Nanobody variants against a ChrR-like cupin protein

The target is a ChrR-like cupin domain-containing protein from unclassified Candidatus Rokubacteria.

Target sequence: MTAPPVSLYVDPASRAWVERRPGVHWKTLWEEGDRRAVLIRYDAGAVIPRHRHLGDEQIWVLEGAVSDDTGVCRAGAYARRPPGCVHTVTSKDGALVVALMSGSTEPC

Starting nanobody, numbered sequentially along the chain: EVQLVESGGGLVQPGRSLTLSCAASGFTFSSRGRGWYRQAPGKQRELVAAINRRKAYYADSVKGRFTISRDNAKNSIYLQMNSLRPEDTALYYCAAGWDLVFPAYWGQGTQVTVSS

Backbone model:
Amino acid sequence: MTAPPVSLYVDPASRAWVERRPGVHWKTLWEEGDRRAVLIRYDAGAVIPRHRHLGDEQIWVLEGAVSDDTGVCRAGAYARRPPGCVHTVTSKDGALVVALMSGSTEPC
Amino acid sequence: EVQLVESGGGLVQPGRSLTLSCAASGFTFSSRGRGWYRQAPGKQRELVAAINRRKAYYADSVKGRFTISRDNAKNSIYLQMNSLRPEDTALYYCAAGWDLVFPAYWGQGTQVTVSS
Repeated sequence: MTAPPVSLYVDPASRAWVERRPGVHWKTLWEEGDRRAVLIRYDAGAVIPRHRHLGDEQIWVLEGAVSDDTGVCRAGAYARRPPGCVHTVTSKDGALVVALMSGSTEPC
Repeated sequence: EVQLVESGGGLVQPGRSLTLSCAASGFTFSSRGRGWYRQAPGKQRELVAAINRRKAYYADSVKGRFTISRDNAKNSIYLQMNSLRPEDTALYYCAAGWDLVFPAYWGQGTQVTVSS
């Protein structure tokens, strides 16, 4: 049948930043179907306008902080956006975040 | 290679209408969402309208005045802009991707100027 899968090692320095919206840049680390891991850089003052998560998102903040109306996730901390979560995300001073995501988001 | 080409921009008087068009190549519309963003001078690019499958979303500032639509046979989307205001003056971009909050593809833009 098939050989067992092996570990994936990714050096983010070998990937290019892609601006997905003003002030928000992605490096895709891996992607399978609707699931992906992404390194995200927020420029200072970046805003993701009000949106709904259709899937699940888990983030770990490596540098800086990201906020919504219910809280702040600072460097070293974790946040989860469960399916159905609606919020506006800001990063006043910028951030570097690793995110595990499934599904998409929609504006609302 | 995905390409998005906007057309239909121009100079119009307040209260008038324009229709913007965006033709896509390199993907089928049925597999991805499409939308319109705009960038006014000195402002950040903002979402104006989006459509995926058959559901449409509009920014509050344009609800009731703008209508997004699609023609799958021509792999195109349109933005009907009625009752145009000077505040609608901007470079209008077509955008596409699985996730329209974070579009993967952008067009070059078409200028809309609303001025008396």

All structures and binding outcomes here are computed, and none has been measured in an experiment.

Design 1 makes F102Y and A104V in the nanobody's CDR3. Predicted binding is weaker than for the start, which remains the incumbent. F102 lies against target R20, R21, V24, W26 and I48. Tyrosine keeps the backbone hydrogen bond to R20 but loses V24, so its hydroxyl may fit this largely nonpolar patch poorly. Position 104 only grazes target R20 either way.

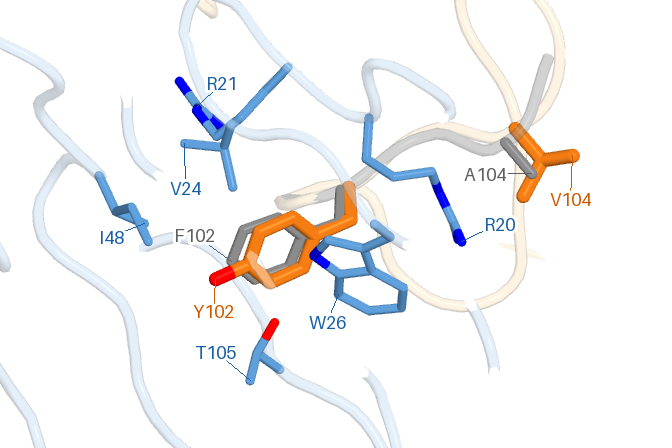
F102Y and A104V near target R20, V24 and W26, with old side chains gray, new ones orange and target residues blue. Dashes in these pictures mark polar contacts in a single prediction; some don't hold up in repeat predictions, and the text doesn't count them.

Design 2 makes Y57A in CDR2. Computed binding is essentially unchanged, and the incumbent stays. Alanine gives up most of the contact with target P107, and binder K55 loses its salt bridge to target E106. New contacts, including a hydrogen bond from binder N52 to E106, may compensate.

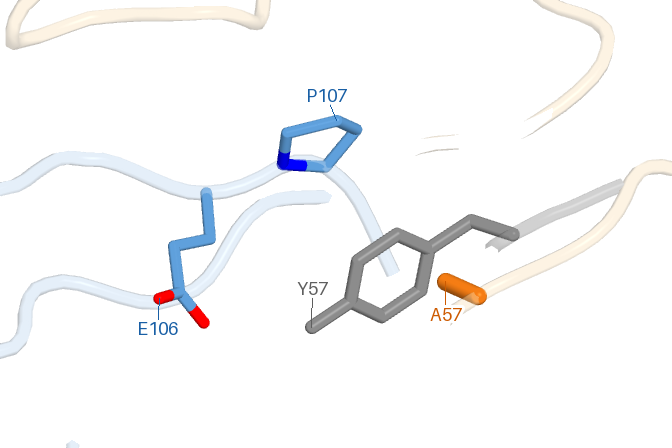
Y57A beside target E106 and P107.

Design 3 pairs F102W with P103E. It is a far poorer predicted binder and is dropped. No reliable placement emerges for the new residues, so contacts cannot explain the result. Tryptophan may be too bulky for the F102 site, or removing proline may loosen CDR3.

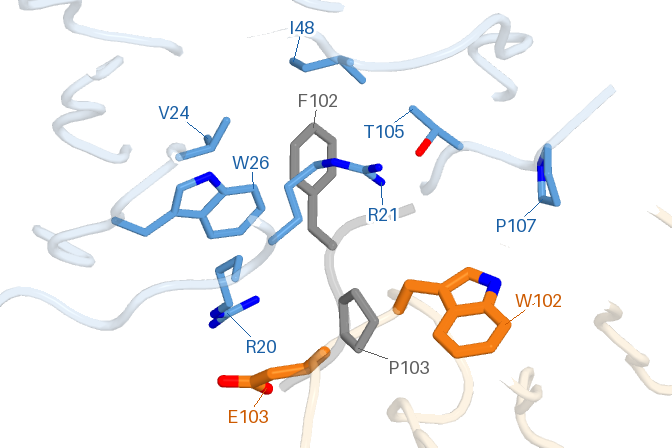
F102W and P103E laid onto the earlier design's pose, near target R20, V24 and W26.

Design 4 carries W98R and V101L in CDR3. Computed binding goes up, making this the incumbent. W98 only brushes target S104, whereas arginine forms a salt bridge with target E31 and a hydrogen bond to the G33 backbone, despite the nearby positive charge of R36. Leucine keeps valine's contacts with target R21, H51 and P107 but leaves T105 and E106. Neither change can be credited alone.

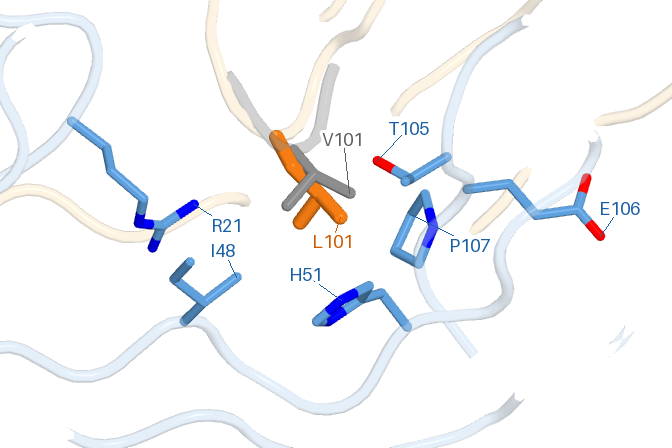
V101L among target R21, H51, T105, E106 and P107.

Design 5 makes D99L in CDR3. The change is predicted to diminish binding sharply and is not kept. Aspartate hydrogen-bonds to both the side chain and backbone of target T105. Leucine cannot, and rests against target W26, R36 and S104. Nonpolar contact appears to be a poor substitute for these polar bonds.

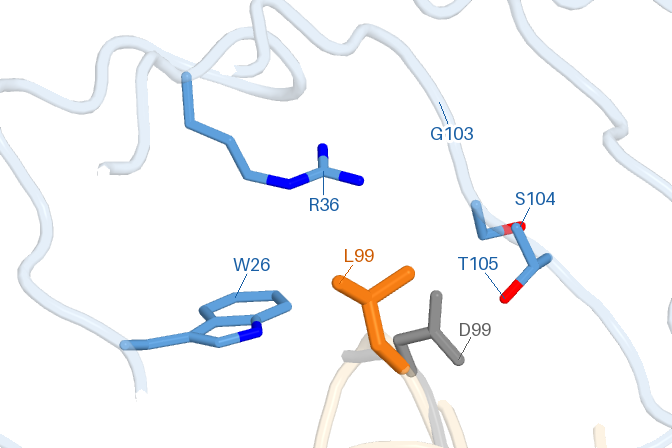
D99L with target W26, R36, S104 and T105.

Design 6 combines R98S and D99Q. Predicted binding is much weaker, so design 4 stands. Serine loses arginine's links to target E31 and G33 and hardly reaches S104. Glutamine retains the hydrogen bonds to target T105 and also bonds to the G103 backbone. The short side chain at 98 is a plausible cause, though the lost charge at 99 could matter too.

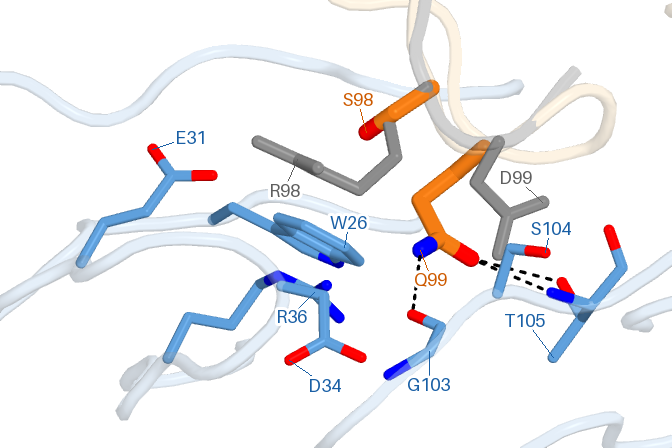
R98S and D99Q near target E31, R36, G103 and T105.

Design 7 introduces R98Q and L101Y. The pair is computed to be strongly unfavorable and is set aside. Glutamine holds the hydrogen bond to target G33 but cannot form the E31 salt bridge. Tyrosine adds contacts with target I48 and P49, including a hydrogen bond to the P49 backbone, while neighboring binder F102 loses target V24. The losses may outweigh the additions.

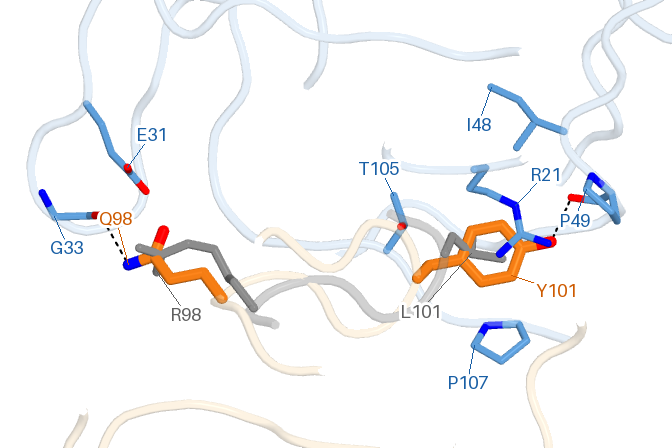
R98Q and L101Y with target E31, G33, I48 and P49.

Design 8 makes P103L and A104Y in CDR3. Computed binding goes down steeply, and the incumbent holds. The original residues only skim target R20, and the replacements cannot be placed with confidence. As in design 3, proline is removed, which suggests a role in shaping the loop, although neither design isolates it.

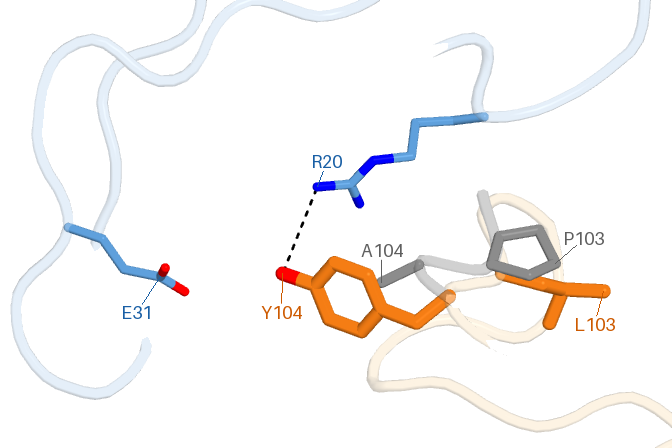
P103L and A104Y with target R20 and E31.

Design 9 changes CDR2 with K55H and Y57M. It is a poorer predicted binder and is not carried forward. Histidine loses lysine's salt bridge to target E106 and finds no lasting partner. Methionine keeps target P107 but loses C108, and binder framework residue L47 also leaves P107. Design 2 tolerates losing the salt bridge, so the cost here may be cumulative.

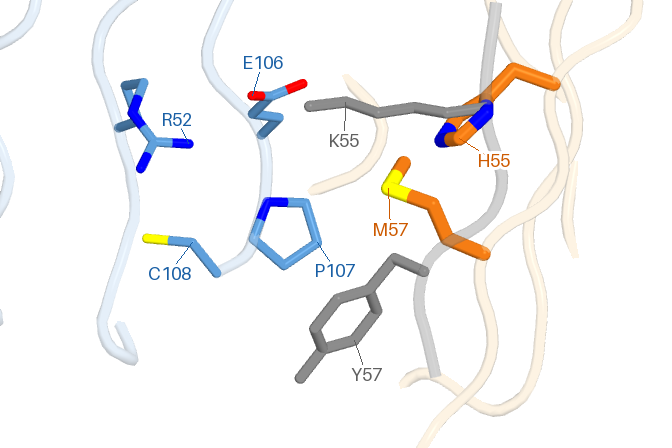
K55H and Y57M near target R52, E106, P107 and C108.

Design 10 makes K55R. This is predicted to boost binding, and the design becomes the incumbent. Like lysine, arginine forms a salt bridge with target E106 while sitting near the positive target R52. Binder N52 gains a hydrogen bond to E106, and binder R54 now touches target L54, though it also approaches R52. Binder D99 loses some packing. The benefit may come from a better seating of CDR2 as a whole.

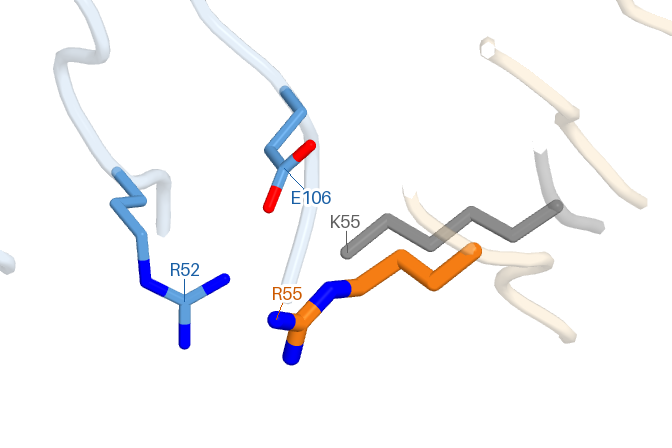
K55R beside target R52 and E106.

Design 11 carries R98W and L100M in CDR3. Predicted binding is stronger, and both changes are kept. In design 10, R98 no longer shows its salt bridge to target E31 and lies against the like-charged R36. Tryptophan covers much the same surface, hydrogen-bonds to E31 and keeps the backbone bond to target T105, plausibly with less repulsion. Methionine, like leucine, only grazes target T105 and P107, but its contribution cannot be excluded.

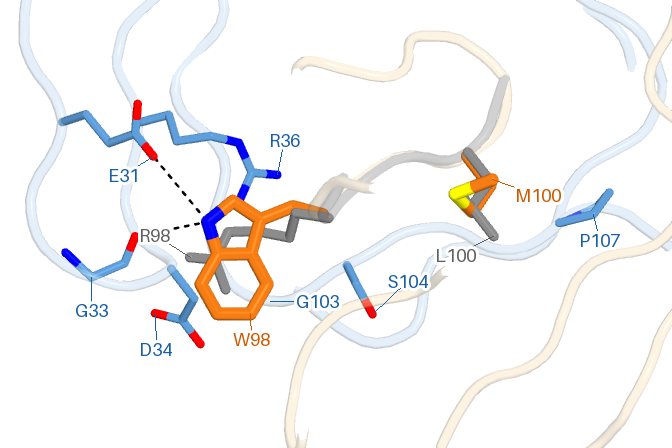
R98W and L100M among target E31, G33, D34, R36 and P107.

Design 12 pairs Y57F with W98Y. Computed binding goes down by a wide margin, leaving design 11 in place. Tyrosine at 98 still lies on target D34, R36 and S104 but lacks the hydrogen bonds to E31, G33 and T105. Phenylalanine at 57 trades target C108 for E106, and binder N52 loses its bond to E106. The missing hydrogen bonds are a likely cause.

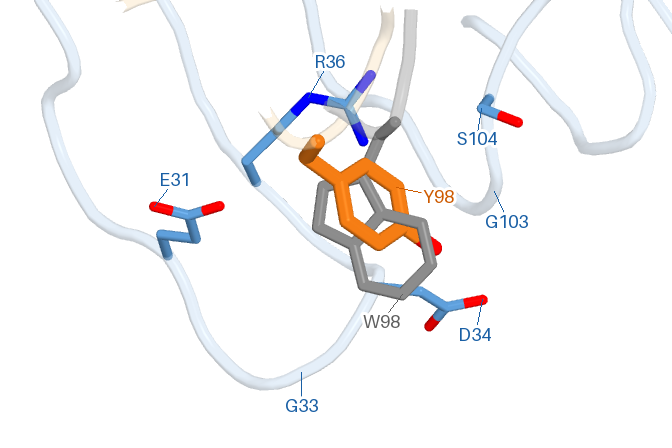
W98Y near target E31, G33, D34, R36 and S104.

Design 13 makes L101F and F102L. It is a better predicted binder and takes over as the incumbent. Phenylalanine at 101 keeps target P49 and H51 and adds P107, against which binder M100 now also settles. Leucine at 102 gives up target I48 but retains R20, R21, V24 and W26. The backbone bonds to R21 and R20 persist. Moving the ring along by one position may fit the surface better, but the changes are only tested together.

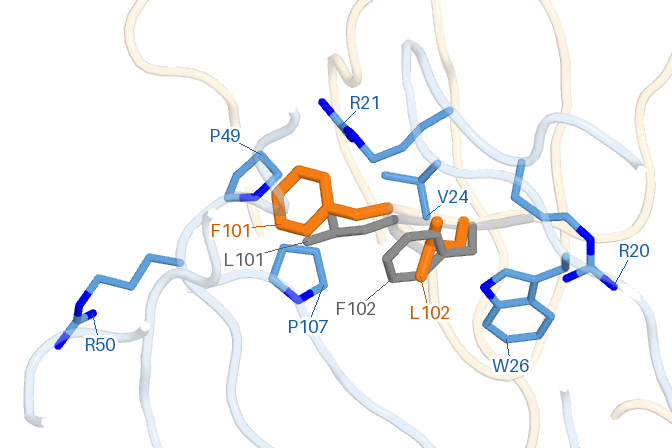
L101F and F102L with target R20, R21, V24, W26, P49 and P107.

Design 14 introduces Y57Q and L102I. The pair is computed to be unfavorable and is dropped. Glutamine touches target P107 but not C108. Isoleucine, which branches closer to the backbone than leucine, loses target V24. That loss echoes designs 1 and 7 and may matter more, since position 57 tolerates alanine in design 2.

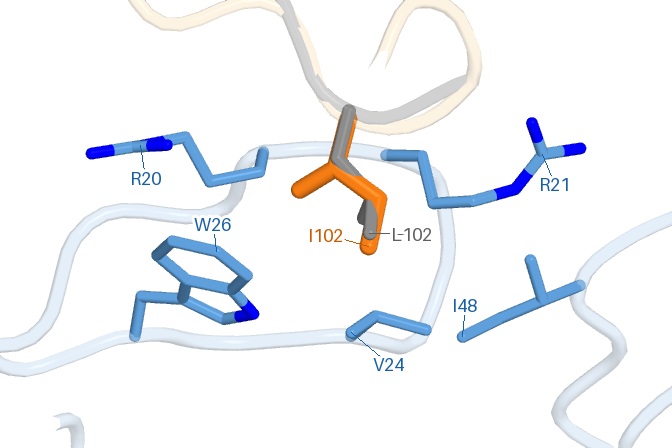
L102I among target R20, R21, V24, W26 and I48.

Design 15 combines Y57F and F101H. Predicted binding is about level, so design 13 remains the incumbent. Phenylalanine at 57 preserves the contacts with target P107 and C108. Histidine keeps target R21, P49 and P107, and exchanges contact with H51 for a hydrogen bond to the R50 backbone. Tolerance of Y57F here points toward W98Y as the main liability in design 12.

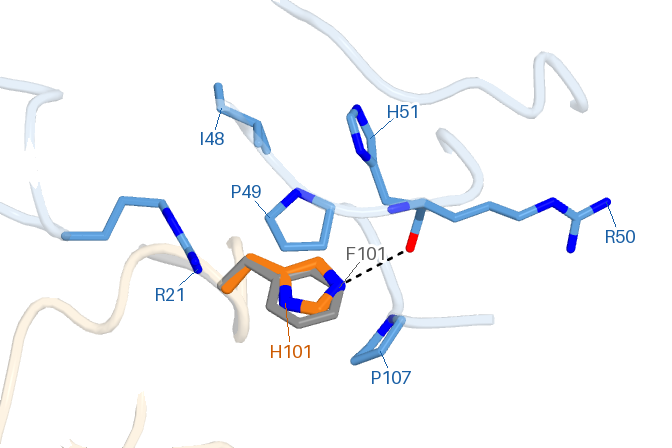
F101H near target P49, R50, H51 and P107.

Design 16 makes F101E and P103V. Together they are predicted to diminish binding greatly, and neither is kept. Glutamate retains the backbone bond to target R21 and touches I48 and H51, but loses P49 and P107. A charged group probably suits these proline surfaces less well than a ring does. Valine, like the binder proline it replaces, scarcely meets target R20, though it could alter the loop's shape.

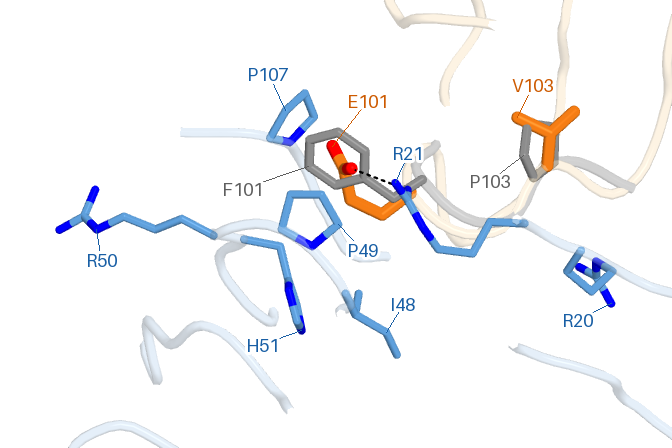
F101E and P103V with target R20, I48, P49, H51 and P107.

Design 13 is the best overall, with a confidently modelled interface and much stronger predicted binding than the start. It carries K55R, L100M, V101F and F102L, with position 98 back at tryptophan.

Final sequence: EVQLVESGGGLVQPGRSLTLSCAASGFTFSSRGRGWYRQAPGKQRELVAAINRRRAYYADSVKGRFTISRDNAKNSIYLQMNSLRPEDTALYYCAAGWDMFLPAYWGQGTQVTVSS

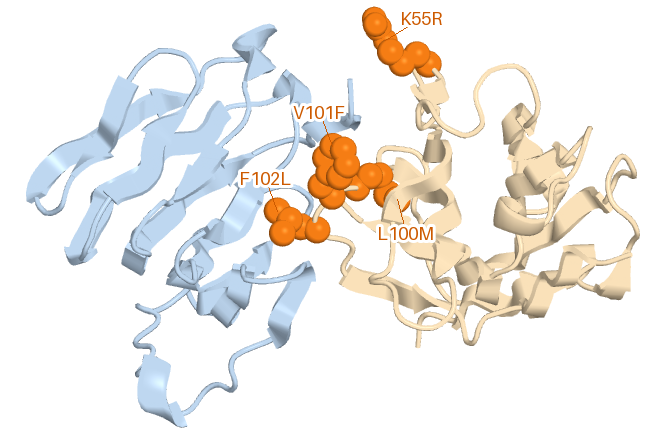
The whole final complex, with the target pale blue, the binder pale orange and side chains that differ from the start as orange spheres.

The predictions favor an interface carried by binder positions 98 to 102. At 98 they favor tryptophan, which spreads over target G33, D34, R36 and S104 and hydrogen-bonds to E31, though arginine is workable. At 99 they favor aspartate, which in the final model bonds to target T105 and pairs with R36. Position 101 suits a ring such as phenylalanine or histidine against target P49 and P107, with binder M100 alongside. Position 102 suits a nonpolar side chain that reaches target V24 and W26, such as leucine, while the backbone at 101 and 102 bonds to target R21 and R20.

In CDR2, the predictions favor arginine at 55, joining binder N52 and R54 around target E106. Position 57 is more forgiving, although tyrosine covers both target P107 and C108.

The clearest change to avoid is leucine at 99. The predictions also disfavor serine, glutamine or tyrosine at 98, glutamine at 99, glutamate or tyrosine at 101, tyrosine, tryptophan or isoleucine at 102, and histidine at 55, though that evidence comes from paired changes. They favor keeping binder P103 as well: it makes little contact, yet every design that replaces it is a far poorer predicted binder.